# Substitutions in an antibody Fv against a DUF2147 protein

The target was a DUF2147 domain-containing protein from Hyphomicrobiales: MTTTLSMGAGRTGLAALAALLILGAGPASADPAGQWTTPKARVKISDCGGGLCATVIALNEPNDADGQPKVDRNNPDKAKQNRPIIGLSILTGMKPSGDQWLGRIYNPEDGRTYKAYVTEQGGALKVQGCALGGLVCKTQVWKRG

The starting Fv, numbered sequentially along its heavy (H:) and light (L:) chains, was: VH: QVQLQQSGADLVRPGASVKLSCTASGFTLTSYAMHWVKQRPEQGLEWIGRIRPSSGSTKYAPKFQDKATLTADTSSNTAYLQLSSLTSEDTAVYYCGRESRAISWGQGTTLTVSS VL: DIVMTQSQKLMSTSVGDRVSITCKASQIILILVAWYQQKPGQSPKPLIYLASSRDTGVPDRFTGSGSGTDFTLTINNVQSDDLADYFCLQDFDDPLTFGAGTKLELK

Here is the predicted structure of the unmutated complex.
């Protein structure tokens, strides 16, 4: 019963991958471009402004309680408070950094922008937004499609 | 000033190959996906494909899979479209485009394939 | 492939008019539509992306609207410089596909 644990597909795979990556590979980053499903929305990640952005292309709940399209009402800039959430870039400036992507994520619910860390894992994106000082981080998993 | 400068008009014979160039200035090619399209009066605009120069990743429309090859040379900040086994159907204006929020196109290259 | 249909091939107008150019997708594409202007001998110029966002430098008399399958480019207060061909483009799914275009001309 212990033979499976000691023989380790993990040991063979880890040793081979580690040797190849250490000796010859530079940093590799997944290409997060494309369409993704978030907990509340569907977004498209594409090039914008010298980096990648995630733009809201659909919402699970597109209208407010009055039946009007949701707007960015909590934005600290009053001139931006009437812009629709659909069409808004919530993740911006994503650039490769080692094995992840770094950028900024805007949360329309609180009107705040956080530092974003994005990692591709098995066809999903792990998107982590951290408050100033790093004391609070929240993580979402975005699924391709 | 963001600009895409495409190679000049070309006249080639059927059966040959041609390599069209698209040189970027005012931005680094590796920061954007680059698109190529073909325009003919009767067929309108047709998407050939896209390359992401940072990784070399490409995608082609099925119609162009065996006709077109997209490459990029990051040291010269230049994207290329190679067209093979040319026929009169390849006579067209070809545009390269930088994908940002919208796709911004170069000035176009007129290719004429004639015997 | 997603078909983008511009049912009006030619529209005649006068300076100062309001015109609406339509584009219909063969399937739901959310807001993933762009609009382009092209004048003879020139490359297409982007006007609108994501159905309704104006590209940098585009006058506010150009507006885009719609979502799903039905999209509209509206030109208010048409100027003589607006006489051109107008194309929609979808980038919801590969291959990217264009409408056949609508030519706007003076009466």
């Amino acid at each position: 019963m212990t033979t499976t644990l000691s023989m380790g597909a993990g040991r063979t795979g880890l040793a081979a991958l580690a040797a190849l990556l250490i000796l010859g590979a530079g940093p590799a980053s997944a290409d997060p471009a494309g369409q993704w499903t978030t907990p509340k929305a569907r977004v498209k990640i594409s090039d914008c402004g010298g980096g990648l952005c995630a733009t809201v292309i659909a919402l699970n709940e597109p209208n407010d309680a009055d039946g009007q399209p949701k707007v960015d009402r909590n934005n600290p800039d009053k001139a931006k408070q009437n812009r629709p959430i659909i069409g808004l870039s919530i993740l911006t400036g994503m650039k490769p950094s080692g094995d992840q992507w770094l950028g900024r994520i805007y949360n329309p619910e609180d009107g705040r922008t956080y530092k974003a860390y994005v990692t591709e894992q098995g066809g999903a994106l792990k998107v982590q937004g951290c408050a100033l000082g790093g004391l609070v981080c929240k993580t979402q998993v975005w699924k391709r499609g | 000033q963001v600009q895409l400068q495409q190679s000049g008009a070309d006249l080639v014979r059927p059966g040959a190959s041609v390599k069209l160039s698209c040189t970027a200035s005012g931005f680094t090619l590796t920061s954007y996906a680059m698109h190529w399209v073909k325009q003919r009066p009767e067929q309108g605009l047709e998407w050939i494909g896209r390359i992401r120069p940072s990784s070399g990743s490409t995608k082609y429309a099925p119609k162009f899979q065996d006709k077109a090859t997209l490459t990029a040379d990051t040291s010269s900040n230049t994207a290329y479209l190679q067209l093979s086994s040319l026929t009169s159907e390849d006579t067209a204006v070809y545009y390269c485009g930088r994908e940002s929020r919208a796709i911004s196109w170069g000035q176009g290259t007129t290719l004429t394939v004639s015997s | 492939d997603i078909v983008m249909t511009q049912s009006q091939k030619l529209m005649s107008t006068s300076v100062g008019d309001r015109v609406s150019i339509t584009c219909k997708a063969s399937q739901i594409i959310l807001i993933l539509v762009a609009w382009y202007q092209q004048k003879p001998g020139q490359s297409p110029k982007p006007l609108i992306y994501l159905a309704s966002s104006r590209d940098t430098g585009v006058p506010d008399r150009f507006t885009g609207s719609g979502s799903g399958t039905d999209f509209t480019l509206t030109i208010n207060n048409v100027q003589s410089d607006d006489l051109a061909d107008y194309f929609c483009l979808q980038d919801f799914d590969d291959p990217l596909t264009f409408g056949a275009g609508t030519k706007l001309e003076l009466k």

Every structure and outcome here reflects a computational prediction of the interface, not a laboratory measurement.

## L:p.Leu32His

L:Leu32 rested against target Lys44 and Ile57 in the starting design, the first template. Histidine there was predicted to destabilize the complex severely. No reliable binding pose emerged, perhaps because a polar ring replaced leucine's aliphatic surface poorly.

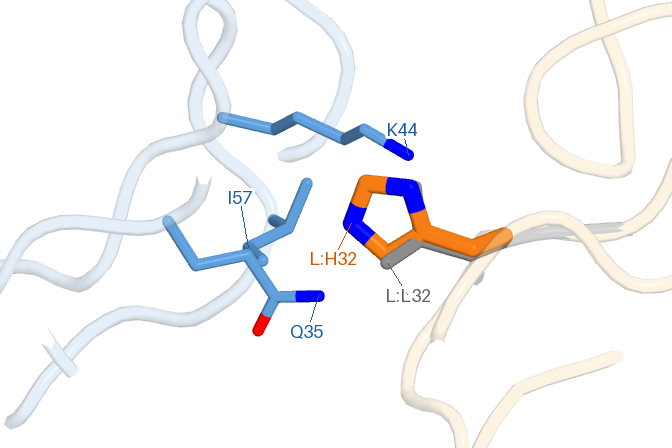
L:p.Leu32His is overlaid on the template pose near target Gln35, Lys44 and Ile57, with the old side chain gray, the new one orange and target residues blue. Dashes in these pictures mark polar contacts in a single prediction; only those that persist from model to model count as bonds in the text.

## L:p.Leu30Val + L:p.Ile31Trp

L:Leu30 contacted target Ile57 and Ala58, while L:Ile31 met target Ile57 and Ile86. With valine and tryptophan in their places, predicted affinity decreased sharply. The binding position became uncertain; valine may have fallen short, or tryptophan may have crowded the patch.

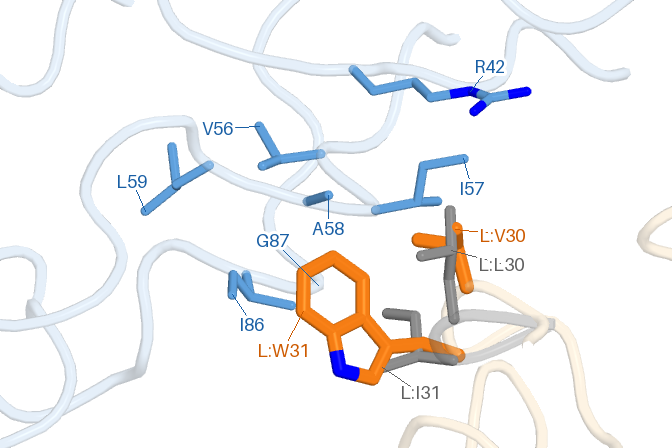
L:p.Leu30Val + L:p.Ile31Trp is overlaid on the template pose near target Ile57, Ala58 and Ile86.

## H:p.Ser100Tyr + L:p.Ile31Phe

Aromatic residues replaced H:Ser100, which hydrogen-bonded to the backbone of target Gly49, and L:Ile31, which lay against target Ile57 and Ile86. The mutant was predicted to bind far more weakly. It had no dependable pose, and either ring could have been too bulky.

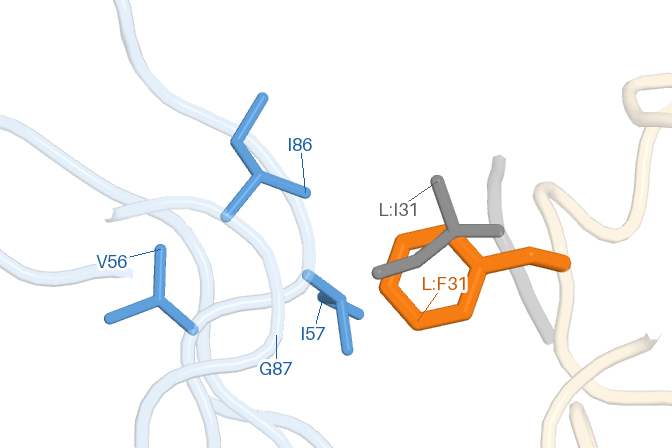
L:p.Ile31Phe is shown near target Ile57 and Ile86.

## L:p.Asp55His

Histidine replaced L:Asp55, a CDR-L2 residue with no persistent target contact. Predicted affinity increased, and this mutant became the template. Histidine made no lasting contact either, so the contacts did not explain the gain.

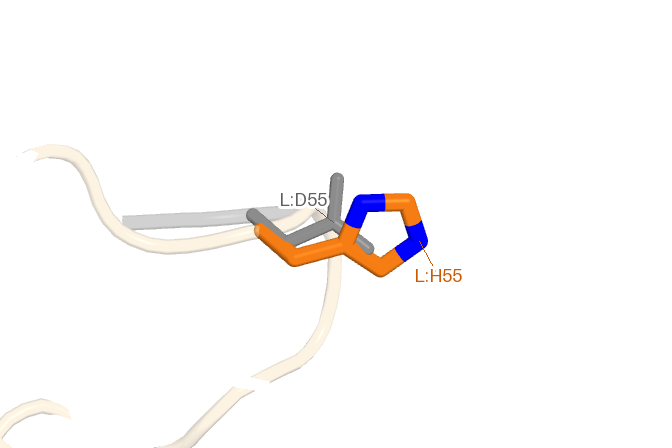
L:p.Asp55His is shown with no target residue close enough to draw.

## H:p.Ala33Glu + H:p.Ser100Ala

H:Ala33 hydrogen-bonded through its backbone to target Asp47, and H:Ser100 bonded to the backbone of target Gly49. Changing them to glutamate and alanine was predicted to stabilize the complex, and both were carried forward.

H:Glu33 kept the backbone bond but brought negative charge near target Asp31 and Asp47. H:Ala100 lost serine's bond and only grazed target Asp47, Cys48 and Gly49. Neither change looked favorable, leaving the improvement unexplained.

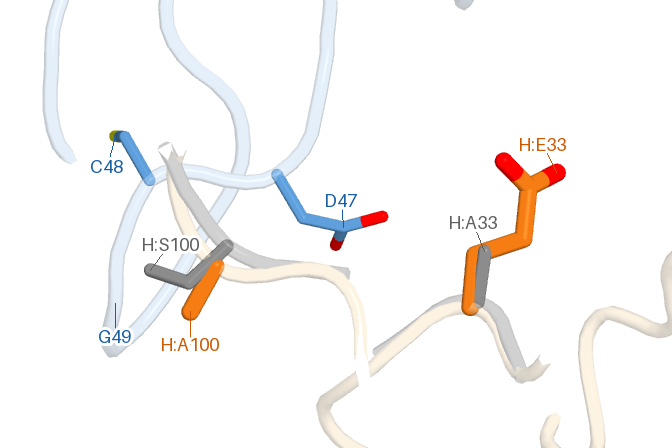
H:p.Ala33Glu + H:p.Ser100Ala is shown with target Asp47, Cys48 and Gly49.

## H:p.Ala100Gly + L:p.Ile31Phe

Glycine removed the methyl group of H:Ala100, which brushed target Asp47 to Gly49, and phenylalanine replaced L:Ile31 beside target Ile57 and Ile86. Predicted affinity decreased steeply, and no trustworthy pose remained. Both mutants containing L:Phe31 had now fared badly, casting suspicion on the ring, although glycine might also have loosened CDR-H3.

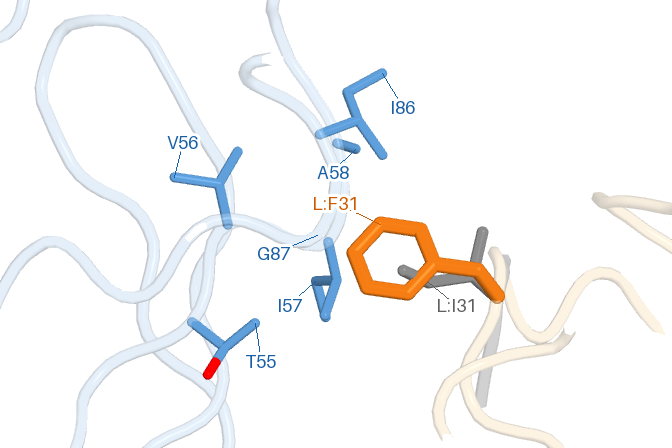
L:p.Ile31Phe is overlaid on the template pose near target Ile57 and Ile86.

## H:p.Glu99Asn

In this template, H:Glu99 made only glancing contact with target Ser46 and Asp47. Asparagine was predicted to destabilize the complex greatly. The pose shifted, H:Tyr32 gained contact with target Asp47, and H:Asn99 found no steady partner. The shorter side chain may have been unable to reach one in this setting.

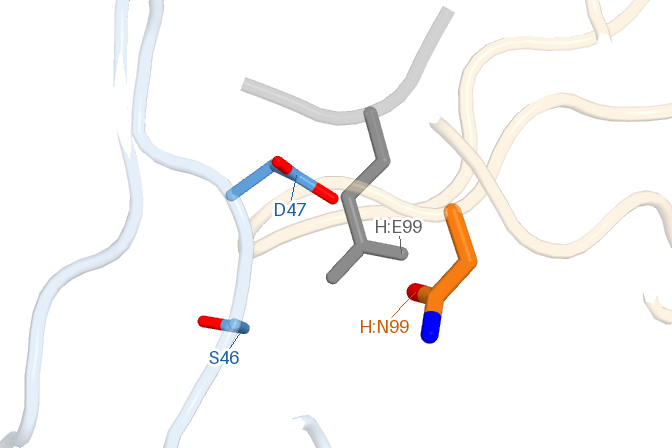
H:p.Glu99Asn is shown with target Ser46 and Asp47.

## L:p.Leu30Asn

This substitution put an amide where L:Leu30 covered target Ile57 and Ala58. The mutant was predicted to bind much more weakly and could not be placed reliably. Asparagine branches like leucine but is polar, which suggested that this patch needed a hydrophobic partner.

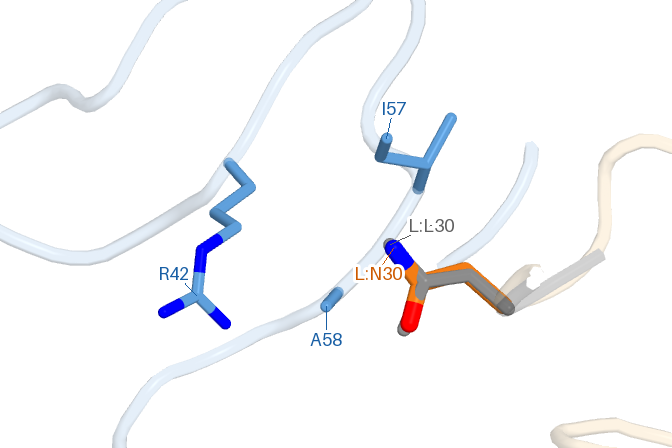
L:p.Leu30Asn is shown with target Arg42, Ile57 and Ala58.

## L:p.Leu30Ala

Alanine shortened the same leucine, beside target Ile57 and Ala58, while remaining nonpolar. Predicted affinity decreased greatly, again without a well-defined pose. Reach probably mattered as well as hydrophobicity, consistent with the earlier mutant containing valine.

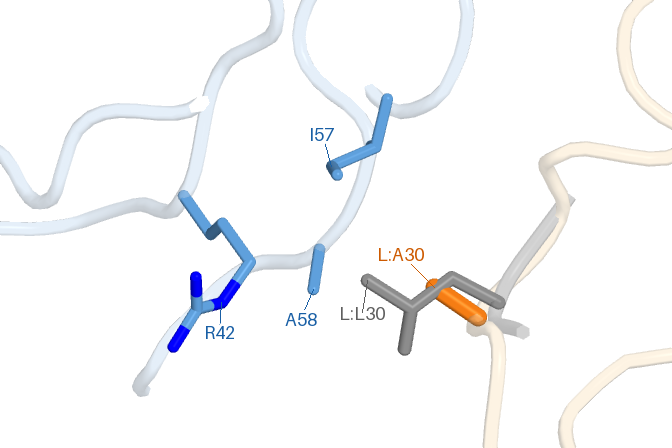
L:p.Leu30Ala is shown with target Arg42, Ile57 and Ala58.

## H:p.Ser31Gly + H:p.Ala100Asp

H:Ser31 lightly touched target Asp47, and H:Ala100 skimmed target Asp47 to Gly49. With glycine and aspartate, the mutant was predicted to bind more tightly and became the template.

H:Gly31 only grazed target Asp47 and Gly50. H:Asp100 settled against target Cys48 and restored a hydrogen bond to the backbone of target Gly49. A short carboxylate can accept a bond from a backbone amide, a plausible source of the gain, but neither substitution was tested alone.

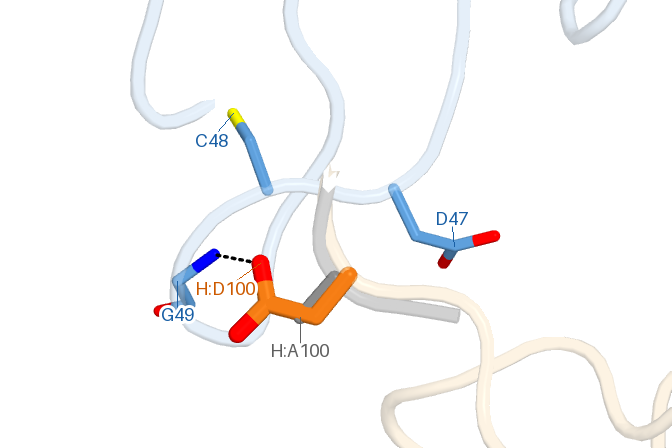
H:p.Ala100Asp is shown with target Asp47, Cys48 and Gly49.

## H:p.Glu99Asn

Asparagine again replaced H:Glu99, whose negative charge now sat close to that of target Asp47. Predicted affinity increased, and the substitution joined the template.

H:Asn99 hydrogen-bonded to target Asp47, apparently trading repulsion for a favorable contact. Only H:Gly31 and H:Asp100 distinguished this attempt from the earlier one. They may have positioned the amide better, or the added aspartate may have made shedding a neighboring charge worthwhile. The same substitution thus had opposite effects in two backgrounds.

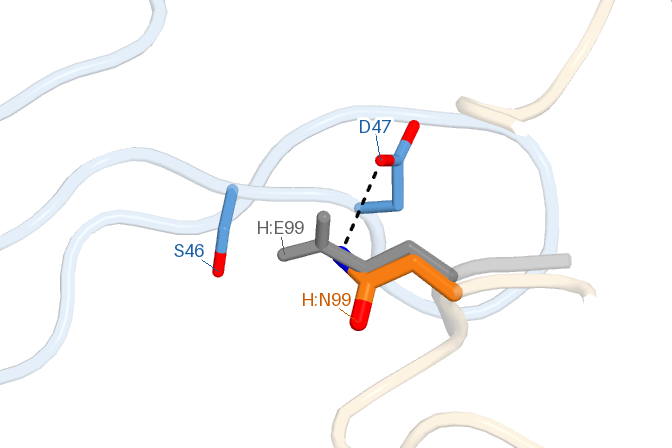
H:p.Glu99Asn is shown beside target Ser46 and Asp47.

## L:p.Ile31Leu + L:p.Leu50Phe

L:Ile31 leaned on target Ile57 and Ile86, whereas L:Leu50 scarcely reached target Thr55 and Gly87. Leucine and phenylalanine together were predicted to destabilize the complex, so the template stayed unchanged.

L:Leu31 kept both partners, and L:Phe50 pressed against target Thr55. These contacts did not explain the loss, although altered branching or ring bulk might have spoiled the fit.

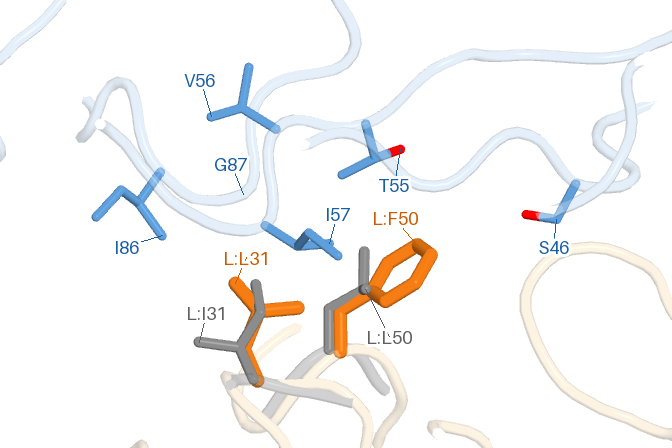
L:p.Ile31Leu + L:p.Leu50Phe is shown with target Thr55, Ile57, Ile86 and Gly87.

## H:p.Gly31Lys + L:p.Ile31Tyr

Lysine replaced H:Gly31, which brushed target Asp47 and Gly50, and tyrosine replaced L:Ile31 against target Ile57 and Ile86. Predicted affinity decreased sharply.

The Fv adopted a different pose. H:Lys31 lay against target Gly98, shared a backbone hydrogen bond with it and formed a salt bridge to target Asp99, while L:Tyr31 grazed target Arg104 and Lys115. One or both larger side chains probably did not fit the original site.

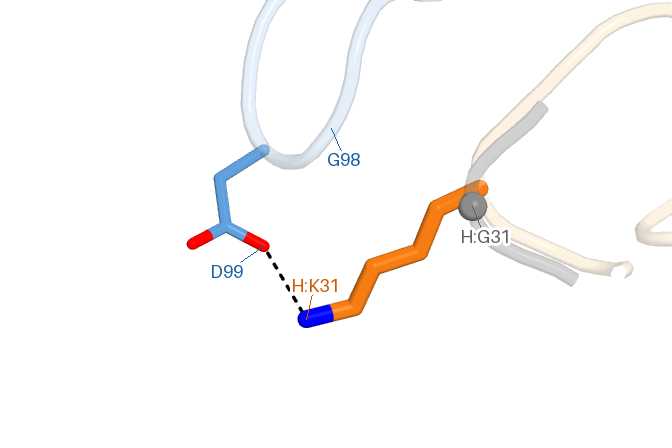
H:p.Gly31Lys is shown near target Gly98 and Asp99, with the template overlaid on the mutant's pose.

## H:p.Asn99Asp + L:p.Leu32Tyr

H:Asn99 hydrogen-bonded to target Asp47, and L:Leu32 contacted target Lys44 and Ile57. The mutant with aspartate and tyrosine was predicted to bind far more weakly.

In a different pose, H:Asp99 formed a salt bridge with target Lys95 and L:Tyr32 rested on target Arg104. Renewed repulsion from target Asp47, tyrosine's bulk, or both may have disfavored the original site.

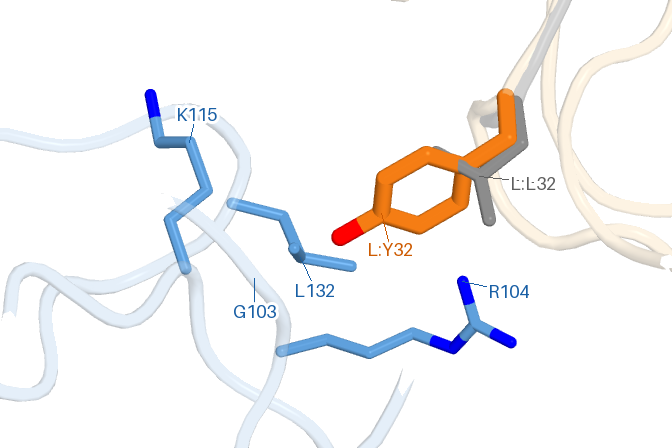
L:p.Leu32Tyr is shown near target Arg104 and Lys115, with the template overlaid on the mutant's pose.

## L:p.Asp91Ala

L:Asp91 held target Lys44 through a salt bridge and a backbone hydrogen bond. Alanine was predicted to destabilize the complex severely. No convincing pose remained, suggesting that the charge pair was an important anchor.

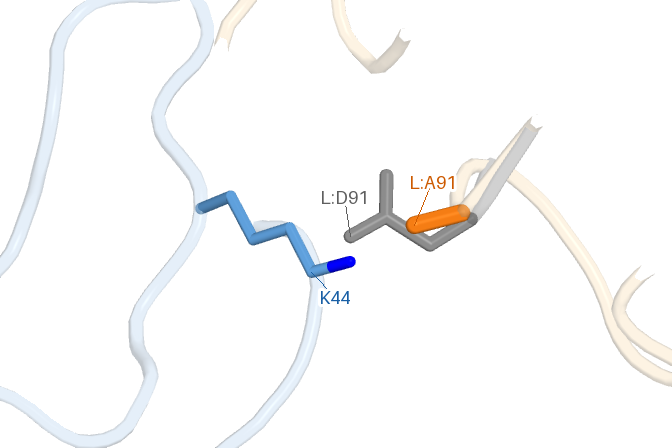
L:p.Asp91Ala is overlaid on the template pose beside target Lys44.

## L:p.Leu32Phe

Phenylalanine put a nonpolar ring where L:Leu32 met target Lys44 and Ile57. Predicted affinity decreased greatly, and the pose was unresolved. Together with the histidine and tyrosine mutants, this suggested that rings fitted poorly here regardless of polarity.

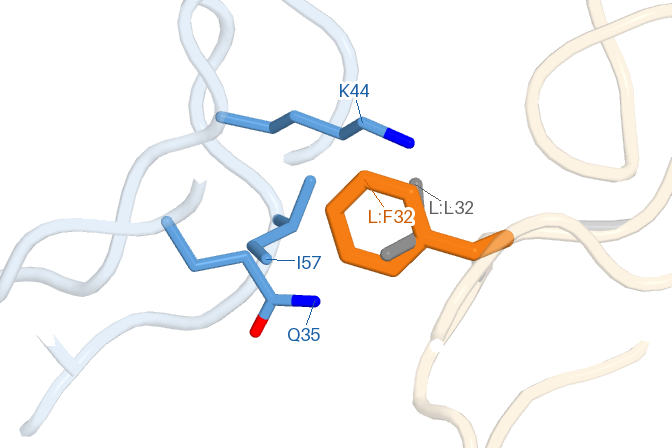
L:p.Leu32Phe is overlaid on the template pose near target Gln35, Lys44 and Ile57.

## H:p.Ser31Gly + H:p.Ala33Glu + H:p.Glu99Asn + H:p.Ser100Asp + L:p.Asp55His

The best design carried these five substitutions. It had a confidently modelled interface and was predicted to bind far more tightly than the starting Fv.

Its sequence was: VH: QVQLQQSGADLVRPGASVKLSCTASGFTLTGYEMHWVKQRPEQGLEWIGRIRPSSGSTKYAPKFQDKATLTADTSSNTAYLQLSSLTSEDTAVYYCGRNDRAISWGQGTTLTVSS VL: DIVMTQSQKLMSTSVGDRVSITCKASQIILILVAWYQQKPGQSPKPLIYLASSRHTGVPDRFTGSGSGTDFTLTINNVQSDDLADYFCLQDFDDPLTFGAGTKLELK

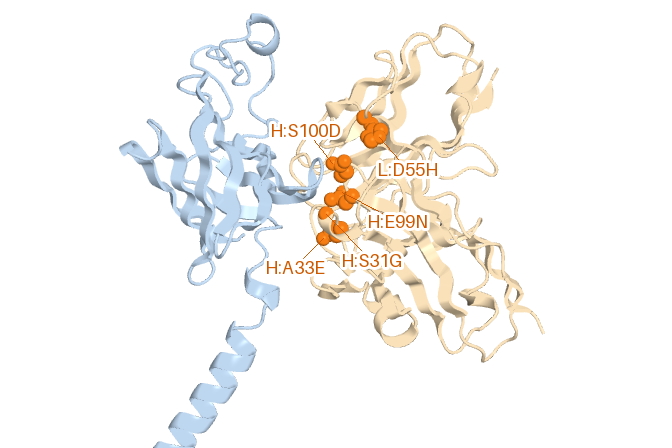
The whole final complex is shown with the target pale blue, the binder pale orange and side chains that differ from the start as orange spheres.

## What the predictions favored

On the light chain, the predictions favored branched aliphatic side chains, L:Leu30, L:Ile31 and L:Leu32, around target Ile57, and an acidic L:Asp91 opposite target Lys44. L:His55 was preferred to aspartate despite lacking a steady contact.

On the heavy chain, they favored short hydrogen-bonding side chains along target Asp47 to Gly49: H:Asp100, introduced with H:Gly31, and neutral H:Asn99 once that pair was present. H:Glu33 bonded to target Asp47 through its backbone, so the value of its charge remained unclear.

Other contacts came from positions never varied. H:Tyr32 covered target Gly49 and Gly50, H:Arg52 formed salt bridges with target Asp31 and Asp47, H:Arg101 engaged target Asp47 and Cys48, and L:Phe92 met target Gln35.

The predictions argued against shorter or polar replacements for L:Leu30, rings in place of L:Leu32, and removing the carboxylate of L:Asp91. Aromatic replacements for L:Ile31 also appeared best avoided, although they were only tested alongside other substitutions.